The target is a LicD family protein from the Telluria group, or possibly one domain of it: MVIAMKKADFPPLWPPGIHAVTLDELQAVAVTPFLADARRAIIFASFKQWIQKLQSLHVHAILWIDGSFLTAKYGPDDIDCIMWNPSAGIDLTDEQKLNVRALTDRNTVGRRFHVDFYMEAPCPGEMLHRQAYFKGLFGFQHDGKTPKGFVELTI

The starting binder is a 69-residue miniprotein: MSEADKIFDELSGASREELEKFVRENRSEVRSAVRLFKFLLQDDPEDEDEDYVRDRREFVERLEEFLAR

Predicted starting complex, target first:
């Protein structure tokens, strides 16, 4: 057994491409059909709370969502995403700034909301390169060859 | 790391006397940490087995006990 540690691939839930979705559409595809998967219901409910808390603070961003949550795998551990260019739409109080800092701390968010995210805020000259990188990662199965879809959620 | 998580990391294992002294000497910082934890833990899903949530709820209860004194 030399290299037998590749992650298993499960059927993707979306066809190849980037698909803009709402939270309701994401739930309808990735949660509702999985009737016996209590884990999906738990992690999606936590993900919604994370989004709702960000929205309550007027934080806007584009999220690209990927990972086993977007496959037919039962019991995914978390929701993987990229948070692009987060910004606040209002002037925040000092307390609200601390809240935003906690909602954008990878350790806190991963442990509290079950979201494994990376923040990307490239300058305009680097945006295309960074997006191309993640399109390559999210747009293929683990074999690096078989195309799959992933989703975009605007918050 | 959030300021609340810093307080948790340093004091979650502290003796009752150490925690009481810290709260007495740092009431404003402790109130701020309690508010942040309540914000993060508000409307929690039924995921009671998660260490982060359980440990911080228990810690907040200890902090509130001393804040009330």
């Amino acid at each position: 057994m030399v290299i037998a540690m590749k992650k298993a691939d499960f059927p993707p839930l979306w066809p190849p491409g980037i698909h803009a979705v709402t939270l309701d559409e994401l739930q309808a595809v990735a949660v509702t059909p999985f009737l016996a998967d209590a884990r999906r219901a738990i992690i999606f409910a936590s993900f919604k709370q994370w989004i709702q808390k960000l929205q309550s603070l007027h934080v806007h961003a584009i999220l690209w969502i990927d990972g086993s949550f977007l496959t037919a795998k039962y019991g995914p551990d978390d929701i993987d995403c990229i948070m692009w260019n987060p910004s606040a739409g209002i002037d925040l109080t000092d307390e609200q700034k601390l809240n935003v800092r906690a909602l954008t701390d990878r350790n806190t968010v991963g442990r509290r909301f079950h979201v494994d995210f990376y923040m990307e805020a490239p300058c305009p000259g680097e945006m295309l390169h960074r997006q191309a990188y993640f399109k390559g990662l999210f747009g293929f199965q683990h074999d690096g060859k078989t195309p799959k879809g992933f989703v975009e959620l605007t918050i | 790391m959030s300021e609340a998580d810093k307080i948790f990391d340093e004091l979650s294992g502290a003796s009752r006397e150490e925690l009481e002294k810290f709260v007495r000497e740092n009431r404003s910082e402790v109130r701020s940490a309690v508010r942040l934890f309540k914000f993060l833990l508000q409307d929690d899903p039924e995921d009671e087995d998660e260490d982060y949530v359980r440990d911080r709820r228990e810690f907040v209860e200890r902090l509130e006990e001393f804040l009330a004194r």

The site is largely helical. On the target, Leu57, Ala102 and Leu103 form a nonpolar patch, bordered by the polar Gln49, Asn99 and Thr108, the basic Lys53, Arg111 and Arg112, and the acidic Glu95 and Asp105. The binder lays its third helix across this surface, presenting Arg35, Leu36, Phe39 and Leu40, with further contacts from the following loop and from the first and fourth helices.

All structures and binding effects here come from computation, not experiment. Each trial changes the parent sequence, meaning the best binder up to that point.

Trial 1 is F39L/E50D/R56K. Binder Phe39 rests against target Lys53, Leu57, Asn99 and Leu103, Glu50 meets target His114, and Arg56 lies near the like charge of target Arg111. Computed binding goes down sharply, and the binder can no longer be placed reliably. Leucine may be too small to replace the ring, although the other two changes could share the blame.

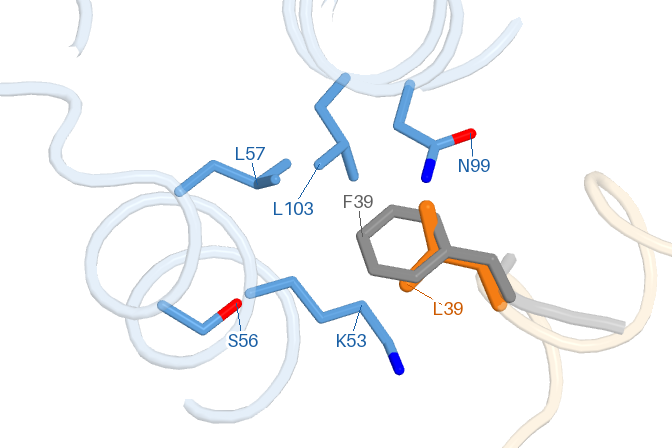
F39L is shown among target Lys53, Leu57, Asn99 and Leu103, with the old side chain gray, the new one orange and target residues blue. The close-ups each come from a single predicted structure, whose polar contacts are dashed; only those that persist from model to model count as bonds in the text.

In trial 2, L36M/P45A/Y52N replaces a leucine lying on target Asn99 and Ala102, a loop proline at the fringe of the interface, and a tyrosine against target Arg111 and Arg112. Computed binding goes far down, with no dependable pose. Asparagine probably cannot reproduce the broad face that an aromatic ring offers to arginines.

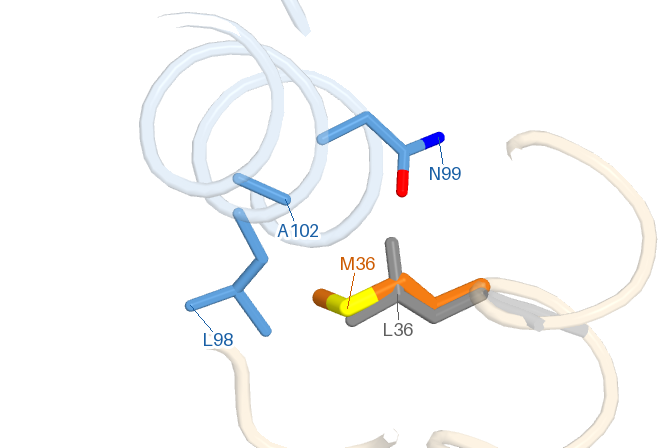
L36M is shown beside target Leu98, Asn99 and Ala102.

Trial 3, L36P/D47N, changes the same leucine and a loop aspartate that grazes target Ile42. Computed binding goes down. Pro36 now meets target Leu98, Asn47 brushes target Ser46 and Arg112, and binder Ser2 gains hydrogen bonds to target Asp105 and Thr108. However, the salt bridge to target Glu95 and the hydrogen bond to target Gln49 disappear. Proline lacks an amide hydrogen and may distort the third helix.

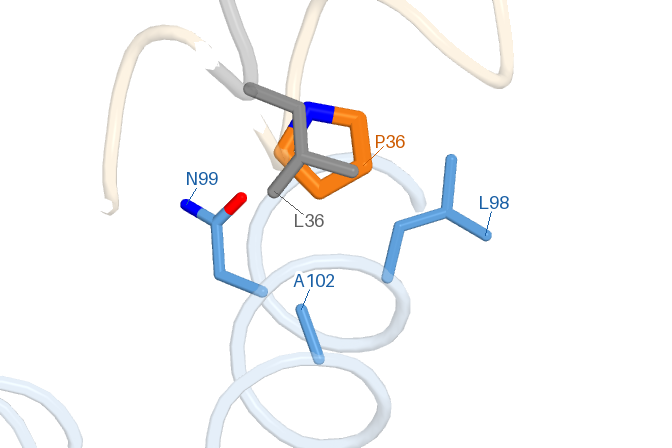
L36P appears with target Leu98, Asn99 and Ala102.

L40F/P45F is trial 4. Binder Leu40 sits on target Ala102 and shares a backbone hydrogen bond with target Arg112, while binder Pro45 is peripheral. Computed binding goes down steeply, and no credible complex emerges. A ring at position 40 may crowd the target helix, or the loop may need the rigidity of proline.

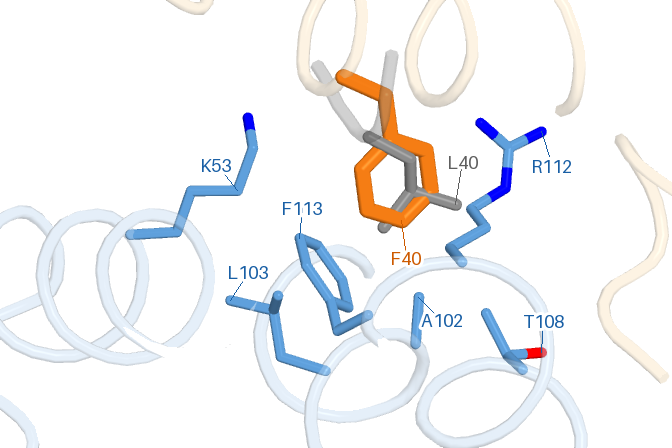
L40F is drawn among target Ala102, Leu103, Thr108, Arg112 and Phe113.

Trial 5, D5S/R35N/L36K, changes the hydrogen-bond partner of target Thr108, the salt-bridge partner of target Glu95, and the leucine over target Asn99 and Ala102. Computed binding goes down by a wide margin, leaving the pose uncertain. One plausible cost is the partial burial of a charged lysine where leucine lay.

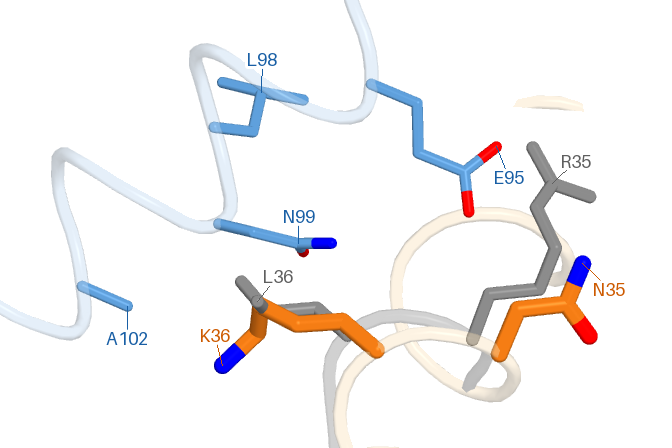
R35N/L36K is overlaid on the parent pose near target Glu95, Leu98, Asn99 and Ala102.

In trial 6, F39Y/D43N alters the ring on the nonpolar patch and a loop aspartate that has a backbone hydrogen bond with target Gln49. These modest substitutions send computed binding far down, and no reliable pose remains. The added hydroxyl may be hard to bury, and the asparagine gives up a negative charge near a basic surface.

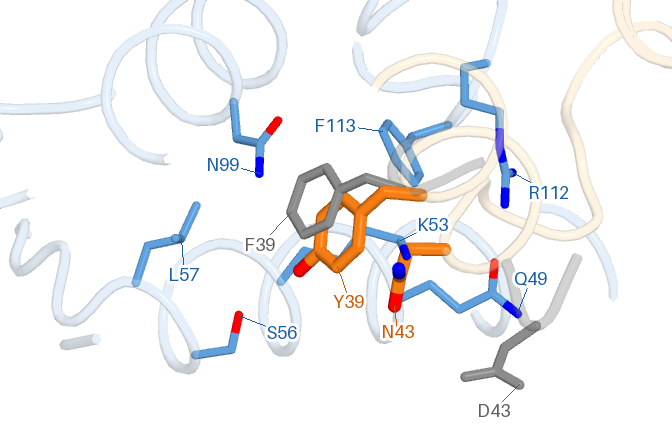
F39Y/D43N is overlaid on the parent pose near target Gln49, Lys53, Leu57, Asn99 and Arg112.

Trial 7, R35N/L36T, returns to the arginine paired with target Glu95 and the leucine on target Asn99 and Ala102. Computed binding goes up, and the variant becomes the parent sequence. Asn35 hydrogen-bonds to target Glu95, and Thr36 to target Asn99. Binder Ser2 settles on target Ala102, while binder Asp43 trades its hydrogen bond with target Gln49 for packing there and a salt bridge to target Lys53. Shorter polar side chains may let the helix seat better. Since R35N also occurs in trial 5, that loss more likely arises from D5S or L36K.

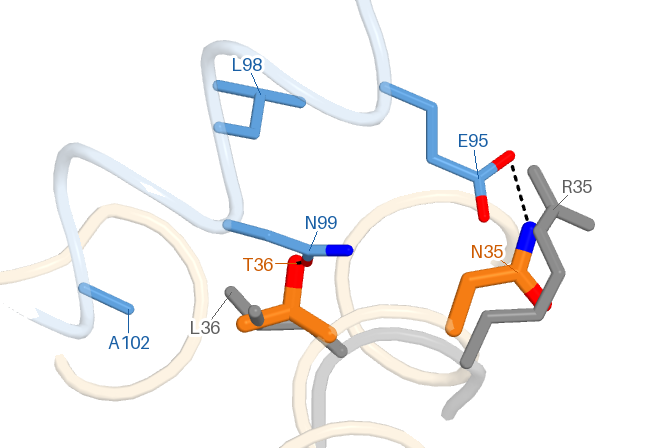
R35N/L36T is shown facing target Glu95, Leu98, Asn99 and Ala102.

Trial 8 is L41V/D44M. In the new parent sequence, Leu41 only brushes target Arg112, and Asp44 only brushes target Gln49. Computed binding goes down. Met44 lies against target Arg112, and Val41 keeps the same faint contact as leucine. The contacts do not explain the loss, though valine, branched next to the backbone, is less suited to a helix.

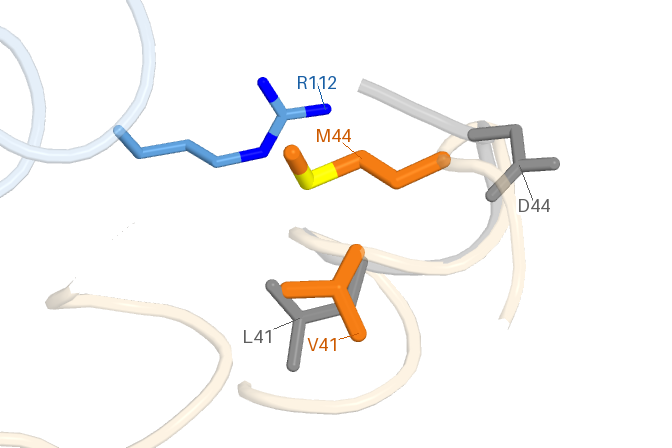
L41V/D44M is drawn with target Arg112.

Trial 9, S2T/D5E/D44M, combines the same methionine with changes to the serine on target Ala102 and the aspartate hydrogen-bonded to target Thr108. Here computed binding goes up, and all three changes are carried forward. Thr2 touches target Ala102 and Asp105, Met44 lies on target Arg112, and binder Leu40 now reaches target Thr108. Glu5 makes only light contact, and binder Thr36 loses its hydrogen bond. Added packing apparently outweighs the lost polar bonds, and the comparison casts suspicion on L41V in trial 8.

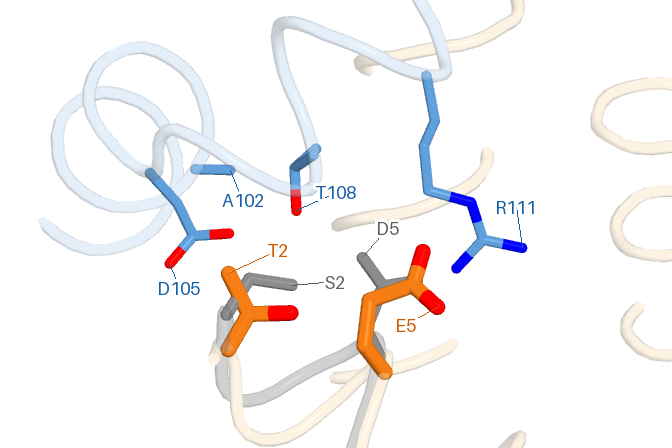
S2T/D5E is shown beside target Ala102, Asp105, Thr108 and Arg111.

S32L/L41V/Q42D, trial 10, changes residues that graze target Leu98, Arg112 and Lys53, respectively. Computed binding goes down sharply. The binder adopts a different pose, with Leu32 on target Tyr133, Gly136 and Leu137 and no lasting contact from its Val41 or Asp42. An exposed leucine may draw the binder toward a competing patch.

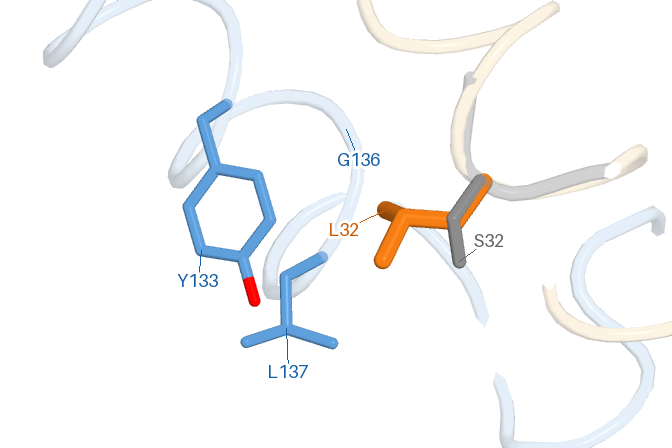
S32L is shown near target Tyr133, Gly136 and Leu137, with the parent binder laid onto the variant's pose.

Trial 11 is E5M/E50L/R56F. Binder Glu5 skims target Thr108 and Arg111, Glu50 hydrogen-bonds to target His114, and Arg56 remains near target Arg111. Computed binding goes far down, without a trustworthy pose. Any relief of charge repulsion seems outweighed by making three charged positions nonpolar.

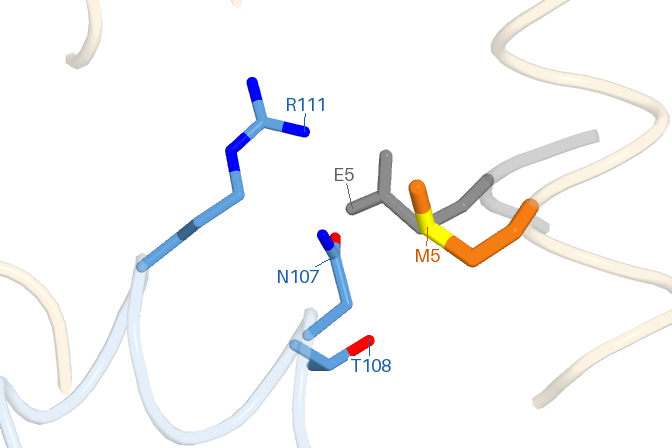
E5M is overlaid on the parent pose beside target Asn107, Thr108 and Arg111.

In trial 12, M1L/T36S replaces the first residue, which has a backbone hydrogen bond with target Asp105, and the threonine now lightly touching target Asn99 and Ala102. The pair takes computed binding down. Leu1 merely grazes target Asp105 and Asn107, Ser36 keeps the light contacts, and binder Asn35 regains its hydrogen bond to target Glu95. The lost terminal bond, or the missing threonine methyl, may account for the decline.

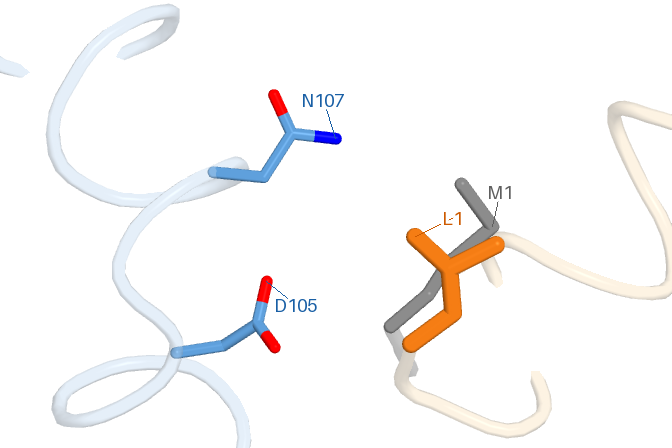
M1L appears next to target Asp105 and Asn107.

Trial 13, E5K/L41F/D43E, changes two lightly engaged residues and the aspartate that now hydrogen-bonds to target Gln49 and pairs with target Lys53. Computed binding goes down heavily, and the complex is unresolved. Lysine could repel target Arg111, and the longer glutamate could misalign the salt bridge, but neither effect is separable from L41F.

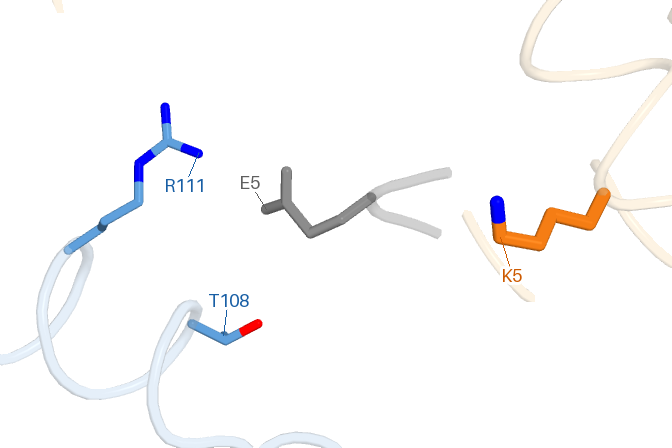
E5K is overlaid on the parent pose near target Thr108 and Arg111.

Trial 14, T2K/F39S/Y52W, alters the threonine on target Ala102 and Asp105, the phenylalanine on the nonpolar patch, and the tyrosine on target Arg111 and Arg112. Computed binding goes down a long way, with no convincing placement. Serine would leave most of the patch uncovered, a likely cost that prevents any separate judgment of lysine or tryptophan.

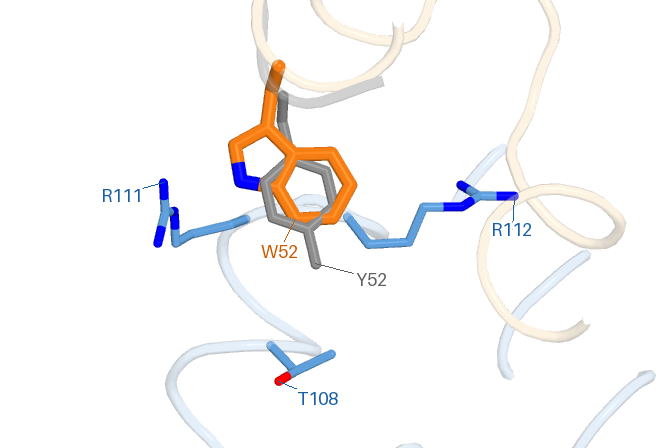
Y52W is overlaid on the parent pose beside target Thr108, Arg111 and Arg112.

Trial 15 is F22Y/Q42D. Binder Phe22, in the second helix, has no persistent target contact, and Gln42, in the loop, just reaches target Lys53. Computed binding goes up, and both changes enter the parent sequence. Asp42 forms a salt bridge with that lysine, while Tyr22 stays out of the interface. The new charge pair is the likelier cause, although an effect of tyrosine on the fold cannot be excluded.

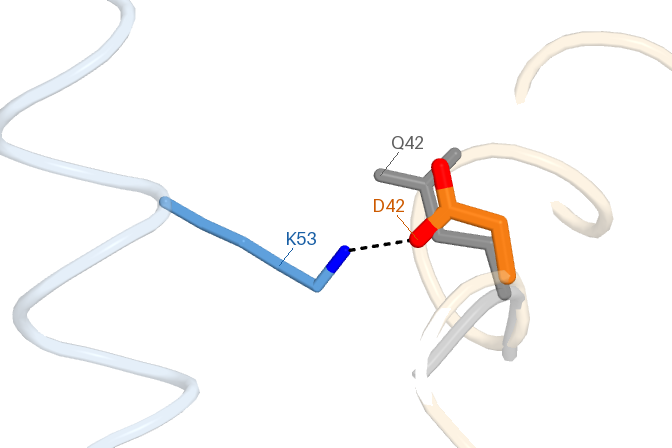
Q42D is shown with target Lys53.

In trial 16, N35K/L40A changes the asparagine against target Glu95 and the leucine now nestled among target Ala102, Thr108 and Phe113. Computed binding goes down steeply, and no pose is well supported. Lysine might in principle pair with the glutamate, but alanine probably leaves a gap in the center of the interface.

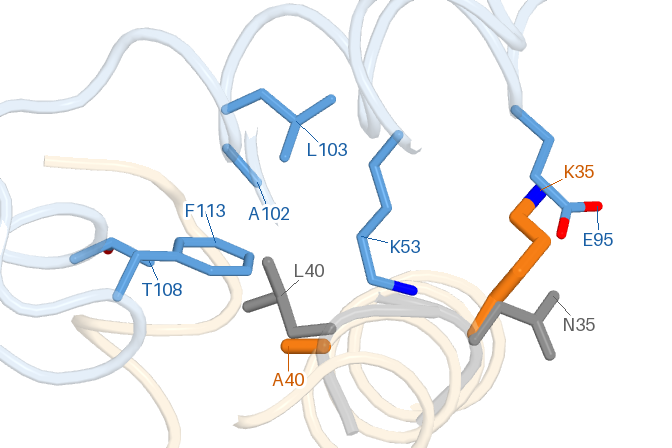
N35K/L40A is overlaid on the parent pose near target Glu95, Ala102, Thr108 and Phe113.

Trial 17, E20A/L41V, changes a second-helix glutamate outside the interface and the leucine that brushes target Arg112. Computed binding goes far down. Val41 retains the faint contact and binder Asn35 gains a hydrogen bond to target Glu95, so the contacts offer no explanation. Every trial containing L41V loses ground, which suggests that this leucine supports the binder's own structure.

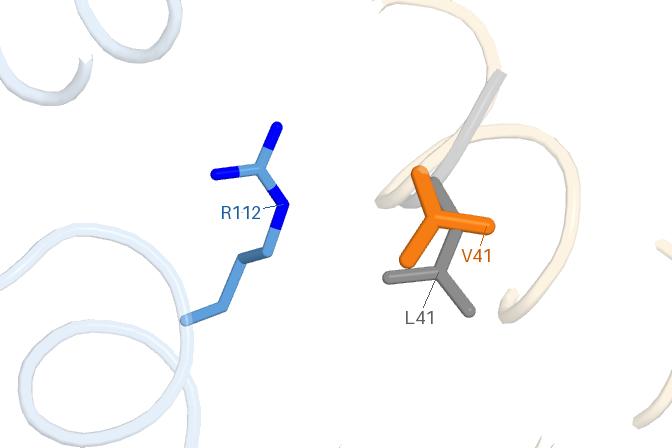
L41V is drawn beside target Arg112.

S12G/D51A, trial 18, alters a loop serine and a fourth-helix aspartate, neither in sustained contact with the target. Computed binding goes down sharply, and the binder has no dependable position. No direct contact accounts for this. Glycine may loosen its loop, or the aspartate may stabilize the start of its helix.

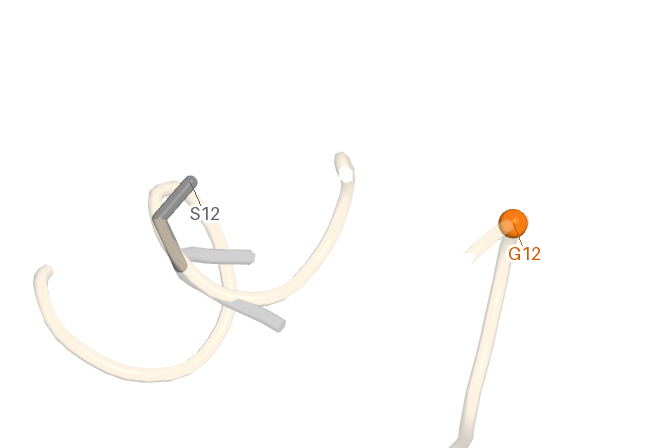
S12G is overlaid on the parent pose, with no target residue close enough to draw.

Trial 19, R27P/E48S/Y52F, changes two residues without stable target contacts and the tyrosine against target Arg111 and Arg112. Computed binding goes down greatly, leaving the pose undetermined. Proline may disrupt the third helix, so the result does not establish a need for the tyrosine hydroxyl.

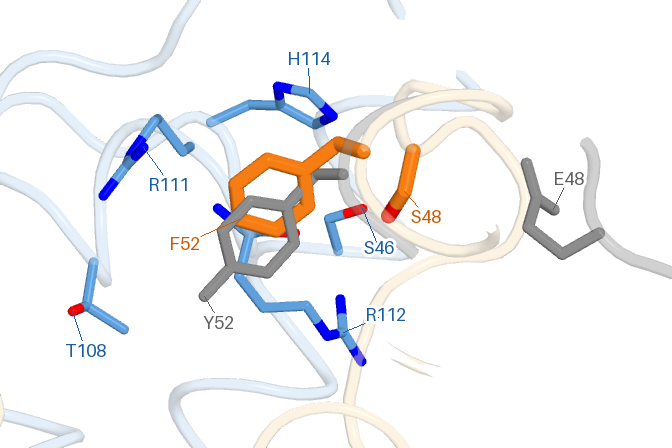
E48S/Y52F is overlaid on the parent pose near target Ser46, Arg111, Arg112 and His114.

The best design is that of trial 15, which carries S2T/D5E/F22Y/R35N/L36T/Q42D/D44M. Its computed binding is far above that of the starting binder, and its interface is predicted with confidence. Its sequence is: MTEAEKIFDELSGASREELEKYVRENRSEVRSAVNTFKFLLDDMPEDEDEDYVRDRREFVERLEEFLAR

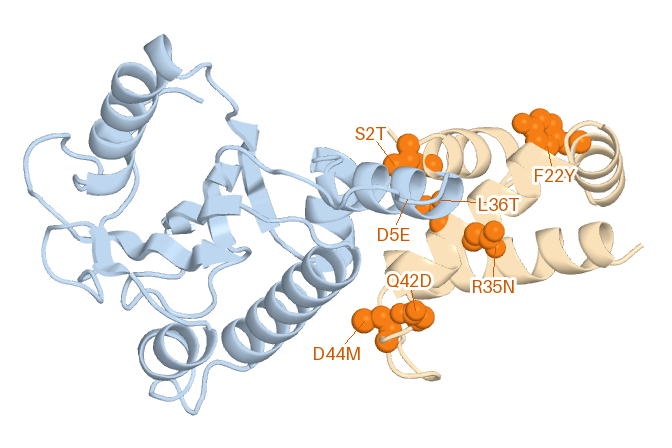
The whole final complex is shown with the target pale blue, the binder pale orange and side chains that differ from the start as orange spheres.

The predictions favor a binder with a closely fitted nonpolar center. Binder Phe39 covers target Lys53, Leu57, Asn99 and Leu103, and binder Leu40 fits among target Ala102, Thr108 and Phe113, each also making a backbone hydrogen bond. Larger and smaller replacements both accompany large losses, though always alongside other changes. Next to this center, the short polar pair Asn35 and Thr36 is preferred to arginine and leucine.

At the basic rim, the predictions favor aspartates at binder positions 42 and 43, both paired with target Lys53 and the latter also with target Arg112. Binder Met44 and Tyr52 give that arginine a flexible chain and an aromatic face to lie against, and the ring also meets target Arg111. At the amino terminus, binder Met1 hydrogen-bonds to target Asp105, and the compact Thr2 covers target Ala102 and Asp105.

The same predictions argue against proline in the third helix, replacement of binder Leu41, lysine at binder positions 2, 5, 35 or 36, and indiscriminate addition of nonpolar residues around the edge. These cautions are inferred from combined changes, and they reach beyond the interface, since changing residues with little or no target contact can also send computed binding far down.